# Substitutions in a minibinder against a DUF3562 domain-containing protein

A loop tyrosine is the only aromatic residue at the binding site on this target, a DUF3562 domain-containing protein from Microbacteriaceae. Around it lie an aspartate, several aliphatic side chains and a helical surface rich in lysine and arginine. All structures and binding effects described here are computed, not measured.

Target sequence: MATDVDYDQIIRDSTEQLRTKYPDRPEAELRAVVEEELATLRDATVQDYLSVLTVRAAKKRIKVERRAD

Starting binder, 93 residues: SKELNRIAKEIIAFIKKSEREAKRYGVDDELADDLDAPTGILTVLVNDPDYSFKKIREAKAIILSILDDLEAEYKKPKNQRMIKLWRKFIESL

Here is the predicted structure of the unmutated complex.
């Protein structure tokens, strides 16, 4: 039986990292960004690096949004 | 293999060197934070039970793509120096 990636754990851990970095943003906003970026990455990238790349993608999106302001 | 073990030791040493040199160069805090991703990839790689030349090539390609992004974003000479240090090491793998 193959071991499945725990996507819920990735979402929880990634969201907590972002909450620490962006304490002024609502948690629900950060979770939504994480969920969207993970969904994009999960079928298109090496599974071993999925957690690392999800956090990176979320940070990059938040950074771009700040600059567009 | 002996070659794989040597490369793993070089990767571990480079992670430590990267932390020291980032402080020495005085890189922007934002770049230091963004280097968590390539550092994390190297850490996953060397701890992978299936560590292999194939896994090294996969990690290398992903990290080079990240470094391209960082090079475009962080234009100050101190940050460019740090990114060149990373690129030199990663290209040697």

Binder helices 2 and 3 form the starting interface. Their Ile41, Val44, Ala59 and Ile62 surround target Tyr49, while Glu30, Asp33, Asp34, Asp69 and Glu73 pair with the target's basic residues. Every substitution is in the binder, and each candidate is compared with its parent, the best design so far.

## Ala8 to Leu, Val44 to Leu and Trp86 to Phe

Predicted affinity is essentially unchanged, and the starting design remains the parent. Leu44 in helix 2 keeps valine's contact with target Tyr49 but not with target Asp48, and binder Asp69 loses its salt bridge to target Lys60. Positions 8 and 86, in helices 1 and 4, have no persistent contact with the target.

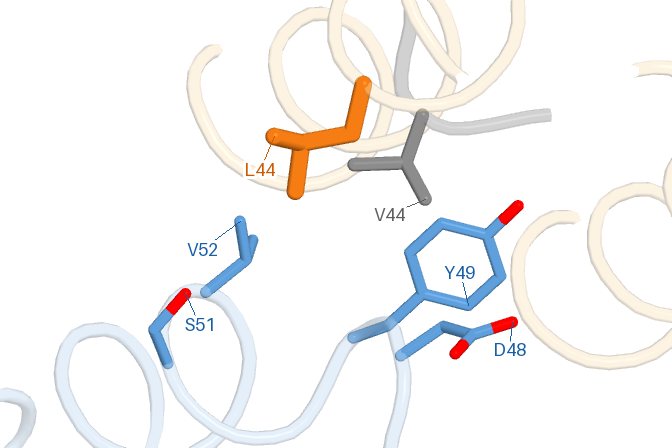
Val44 to Leu beside target Asp48, Tyr49, Ser51 and Val52, with the old side chain gray, the new one orange and target residues blue. Dashes in these pictures mark polar contacts in a single prediction; the text follows the consensus of the predictions, so the two can differ.

## Glu30 to Leu and Lys55 to Tyr

The calculation strongly disfavors this pair. Leu30 in helix 2 gives up a salt bridge to target Lys63, and Tyr55 in helix 3 trades one to target Asp48 for a backbone hydrogen bond with target Tyr49. Losing two charge pairs is a plausible cause, though their shares cannot be separated.

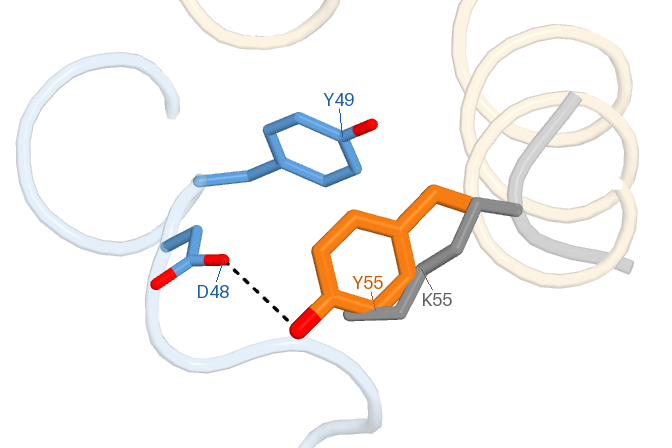
Lys55 to Tyr, with target Asp48 and Tyr49.

## Asp48 to Glu, Glu58 to Lys and Glu73 to Ile

This candidate ranks far worse. Binder loop residue 48 no longer sits close to the like charge of target Asp48, which gains a salt bridge from Lys58 in helix 3. Both changes look helpful, so the cost may lie with Ile73, which cannot keep glutamate's salt bridge to target Arg67.

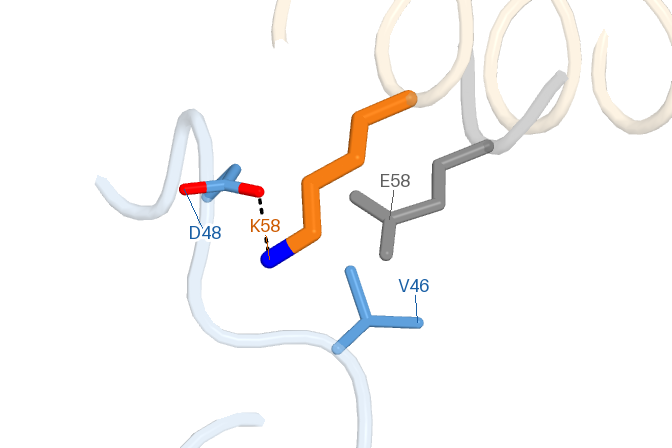
Glu58 to Lys, with target Val46 and Asp48.

## Asp33 to Thr and Glu58 to Arg

Binding is predicted to be weaker. Asp33 in helix 2 bridges target Lys21 and Lys59, whereas neutral threonine merely rests against Lys21. Position 58 only grazes target Val46 before and after, which points to the missing carboxylate at 33 as the likelier cause.

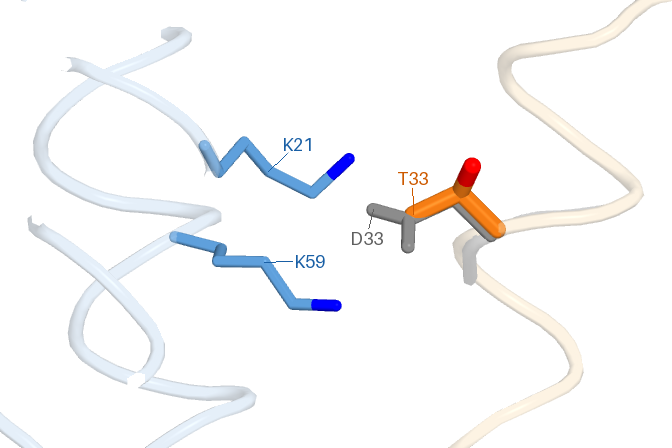
Asp33 to Thr, with target Lys21 and Lys59.

## Ala37 to Glu, Gly40 to Trp and Ile41 to Val

Together these helix 2 substitutions are computed to be unfavorable. Glu37 adds a salt bridge to target Lys59, Trp40 spreads over target Gln17, Ser51, Val52 and Val55, and Val41 keeps target Tyr49 while adding Val52. However, binder Val44 and Ile62 lose contact with target Asp48 and Val46, respectively. The added bulk may disturb the fit against the target loop.

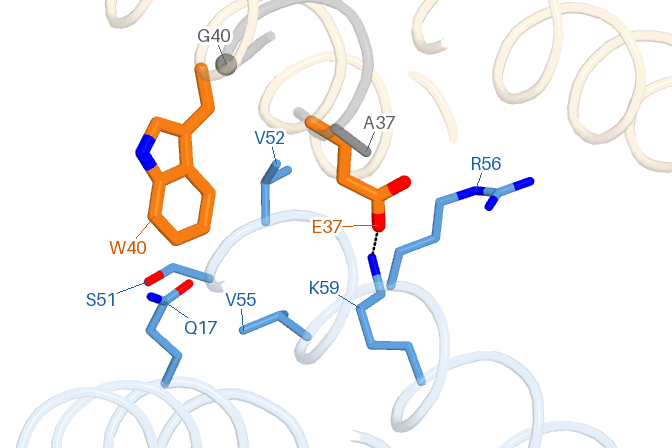
Gly40 to Trp and Ala37 to Glu, with target Gln17, Ser51, Val52, Val55, Arg56 and Lys59.

## Val44 to Asn and Leu45 to Val

Predicted affinity is much lower. Both new helix 2 residues lie against target Tyr49, but position 44 loses target Asp48 and binder Ile62 loses target Val46. A polar amide may suit the tyrosine's nonpolar surroundings poorly, and shortening Leu45 could also contribute.

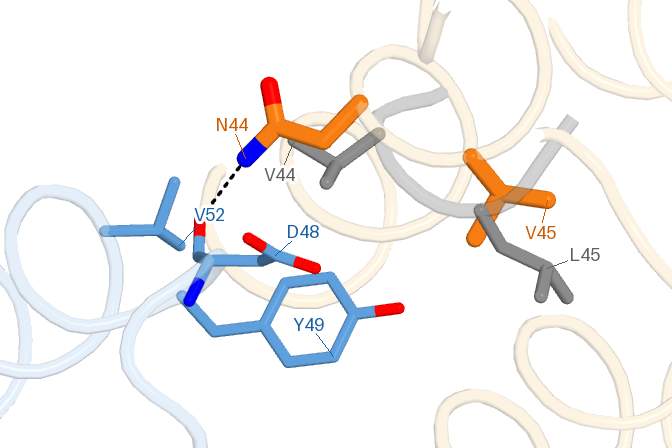
Val44 to Asn and Leu45 to Val, with target Asp48, Tyr49 and Val52.

## Glu58 to His and Ala59 to Gly

The pair ranks worse than the parent. His58 makes fuller contact with target Val46, but Gly59 lacks the methyl group that meets target Tyr49. That loss, or glycine's tendency to destabilize a helix, may outweigh the gain.

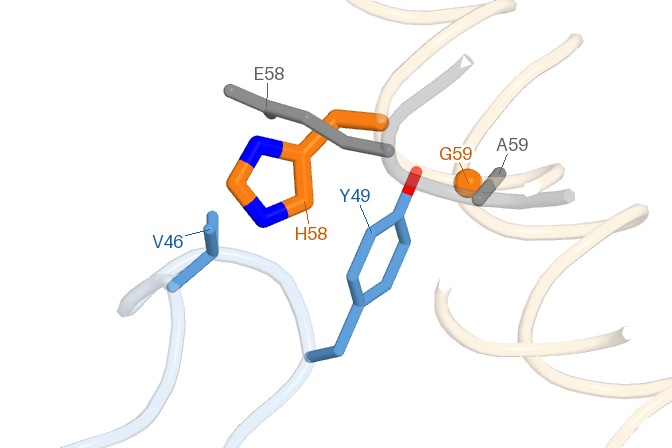
Glu58 to His and Ala59 to Gly, with target Val46 and Tyr49.

## Ile7 to Leu, Val44 to Ile and Asp69 to Glu

This candidate is predicted to bind more tightly and becomes the parent. Leu7 lies away from the interface, and Ile44 retains target Tyr49 while leaving target Asp48. Glu69 in helix 3 bridges target Arg56 and Lys60, just as aspartate does. Its extra methylene may improve the geometry, but no new contact accounts for the gain.

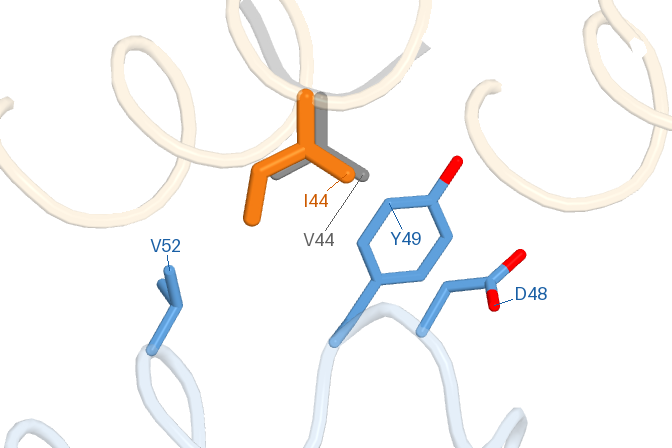
Val44 to Ile, with target Asp48, Tyr49 and Val52.

## Leu7 to Ile, Ile44 to Val and Tyr51 to Phe

The ranking hardly moves, so the parent is retained. Val44 regains target Asp48, while residue 7 and loop residue 51 make no lasting target contact. Reversing two of the previous three substitutions at no apparent cost suggests that Glu69 supplies the benefit, although Phe51 prevents a clean comparison.

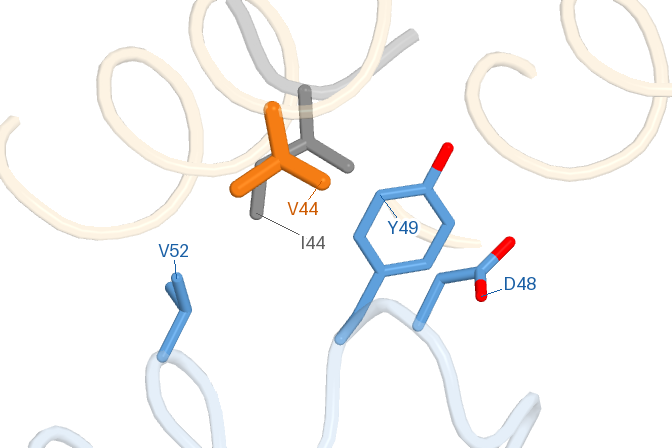
Ile44 to Val, with target Asp48, Tyr49 and Val52.

## Ala13 to Glu and Asp36 to Gly

The calculation is indifferent to this pair, which is not kept. Position 13 in helix 1 stays clear of the target. Asp36 in helix 2 only brushes target Lys59, so glycine seems to remove little of value.

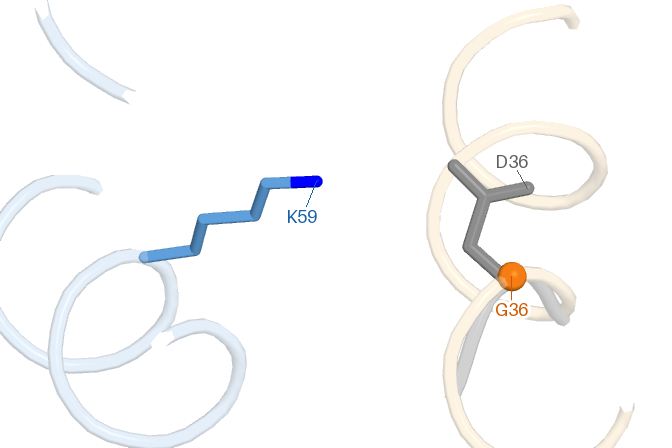
Asp36 to Gly, with target Lys59.

## Ala37 to Trp and Glu69 to Asp

Predicted affinity is lower. Trp37 keeps alanine's contact with target Arg56 and also reaches target Val52 and Val55, while Asp69 preserves both salt bridges. The shorter acid may pair less well, or the indole may crowd the interface; the contacts do not distinguish these possibilities.

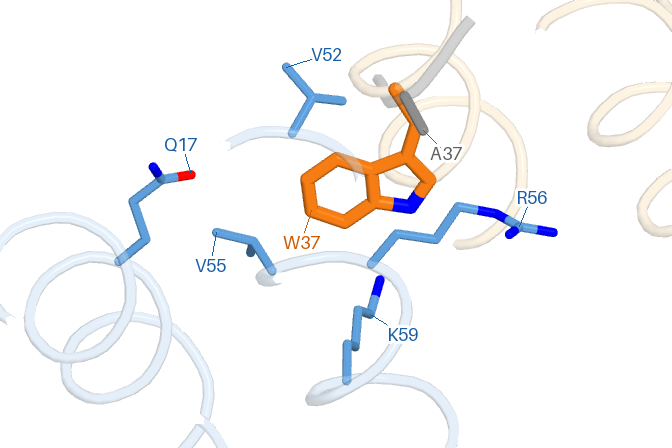
Ala37 to Trp, with target Gln17, Val52, Val55, Arg56 and Lys59.

## Asp33 to Ala, Leu45 to Ile and Glu69 to Gln

This combination is computed to be highly unfavorable. Ala33 forfeits the salt bridges to target Lys21 and Lys59, and Gln69 replaces those to target Arg56 and Lys60 with a hydrogen bond to Arg56. Ile45 settles against target Tyr49 as binder Ala59 loses that contact. Neutralizing two acids opposite a basic surface probably dominates.

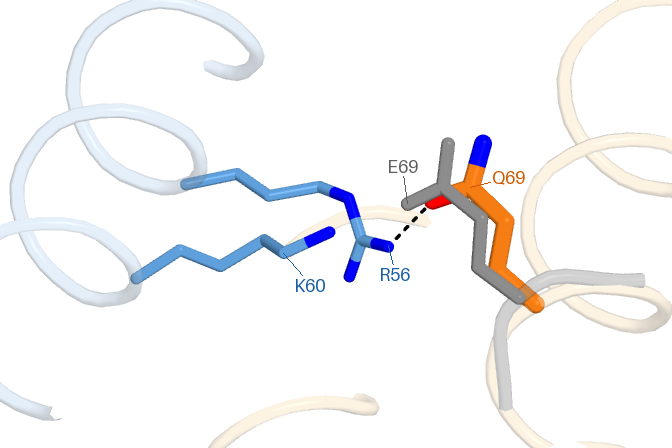
Glu69 to Gln, with target Arg56 and Lys60.

## Asp48 to Asn and Leu70 to Trp

The calculation favors this candidate, and both substitutions are carried forward. Asn48 removes a negative charge beside target Asp48 with little change in size, plausibly easing repulsion. Trp70 in helix 3, like leucine, only skims target Arg56, but binder Asp34 now lies against that arginine and forms a salt bridge with it. Either substitution could be responsible.

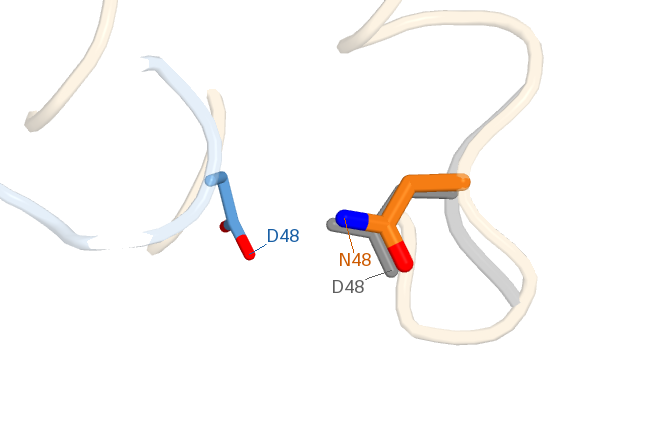
Binder Asp48 to Asn, with target Asp48.

## Asp34 to Glu, Asp36 to Tyr and Ala59 to Val

Much weaker binding is predicted. Glu34 in helix 2 pairs with target Lys63 in place of Arg56. Tyr36 covers target Val55, Arg56 and Lys59 and hydrogen-bonds to the Arg56 backbone, while Val59 still meets target Tyr49. The new contacts may fail to offset the lost arginine pairing, or the larger side chains may fit poorly.

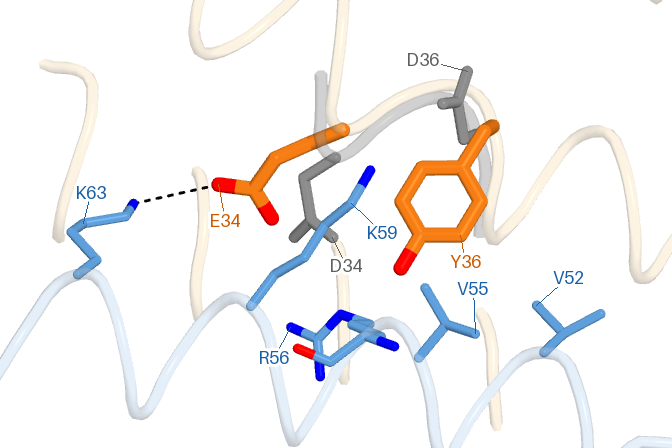
Asp36 to Tyr and Asp34 to Glu, with target Val52, Val55, Arg56, Lys59 and Lys63.

## Asp34 to Gly and Ala59 to Met

This pair ranks far worse. Gly34 loses all steady contact with target Arg56, and Met59, despite its length, makes only marginal contact with target Tyr49. Both the charged and the nonpolar regions appear to suffer.

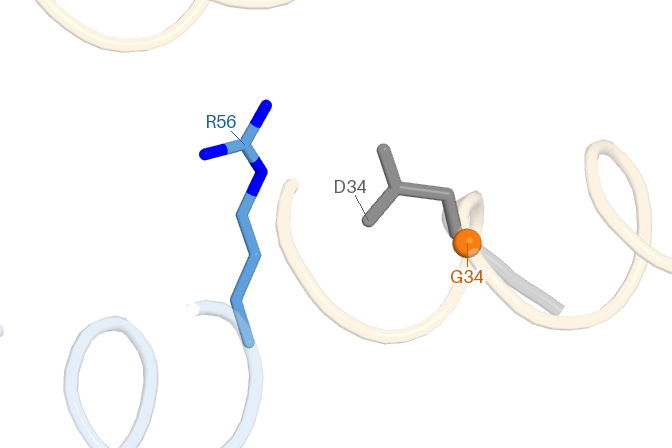
Asp34 to Gly, with target Arg56.

## Ile44 to Leu and Ile66 to Asp

Predicted affinity is sharply lower. Leu44 stays on target Tyr49. Asp66 in helix 3 adds a salt bridge to target Arg56, against which isoleucine simply packs, but binder Asp34 loses that arginine and binder Ile62 loses target Val46. Since Leu44 is tolerated in an earlier candidate, the likelier cause is Asp66, perhaps by placing charge in a nonpolar position and competing with Asp34.

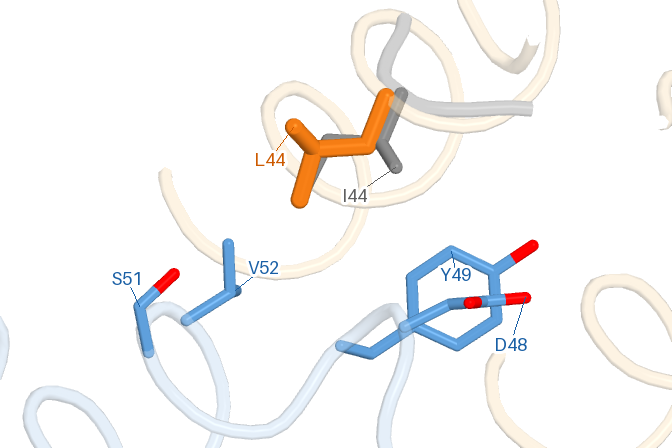
Ile44 to Leu, with target Asp48, Tyr49, Ser51 and Val52.

## The final design and the target's preferences

The best design is the candidate that adds Asp48 to Asn and Leu70 to Trp to the earlier Ile7 to Leu, Val44 to Ile and Asp69 to Glu. It ranks better than the start, and its interface is predicted with confidence.

Final sequence: SKELNRLAKEIIAFIKKSEREAKRYGVDDELADDLDAPTGILTILVNNPDYSFKKIREAKAIILSILDEWEAEYKKPKNQRMIKLWRKFIESL

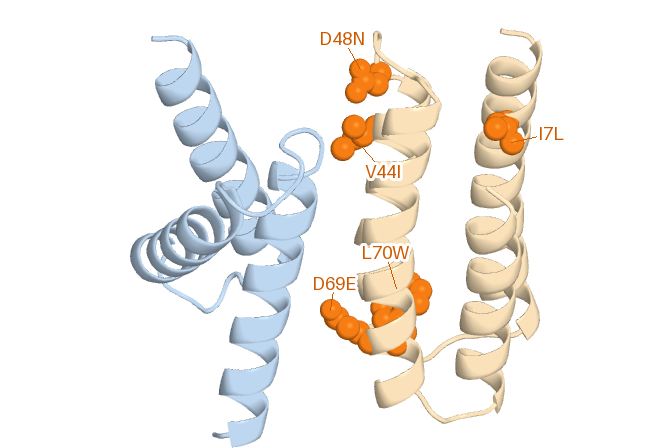
The final complex, with the target pale blue, the binder pale orange and side chains that differ from the start as orange spheres.

Because the substitutions come in groups, preferences at single positions remain inferences. The predictions favor a nonpolar cradle for target Tyr49, built from binder Ile41, an aliphatic residue at 44, a small Ala59 and Ile62, which also reaches target Val46 and Leu53. Next to target Asp48, they favor lysine at binder position 55 and neutral asparagine at binder position 48.

Along the basic surface, the predictions favor well-placed binder acids: Asp33 for target Lys21 and Lys59, Asp34 for target Arg56, Glu69 for target Arg56 and Lys60, and Glu30, which in the final model pairs with target Arg67. Binder Ala37 and Ile66 give target Arg56 nonpolar support.

The changes to avoid, by these predictions, are neutralizing those acids, making position 44 or 66 polar, replacing Ala59 and adding bulk at 37 or 40. Extra contacts alone do not raise predicted affinity, and several candidates that gain them rank worse.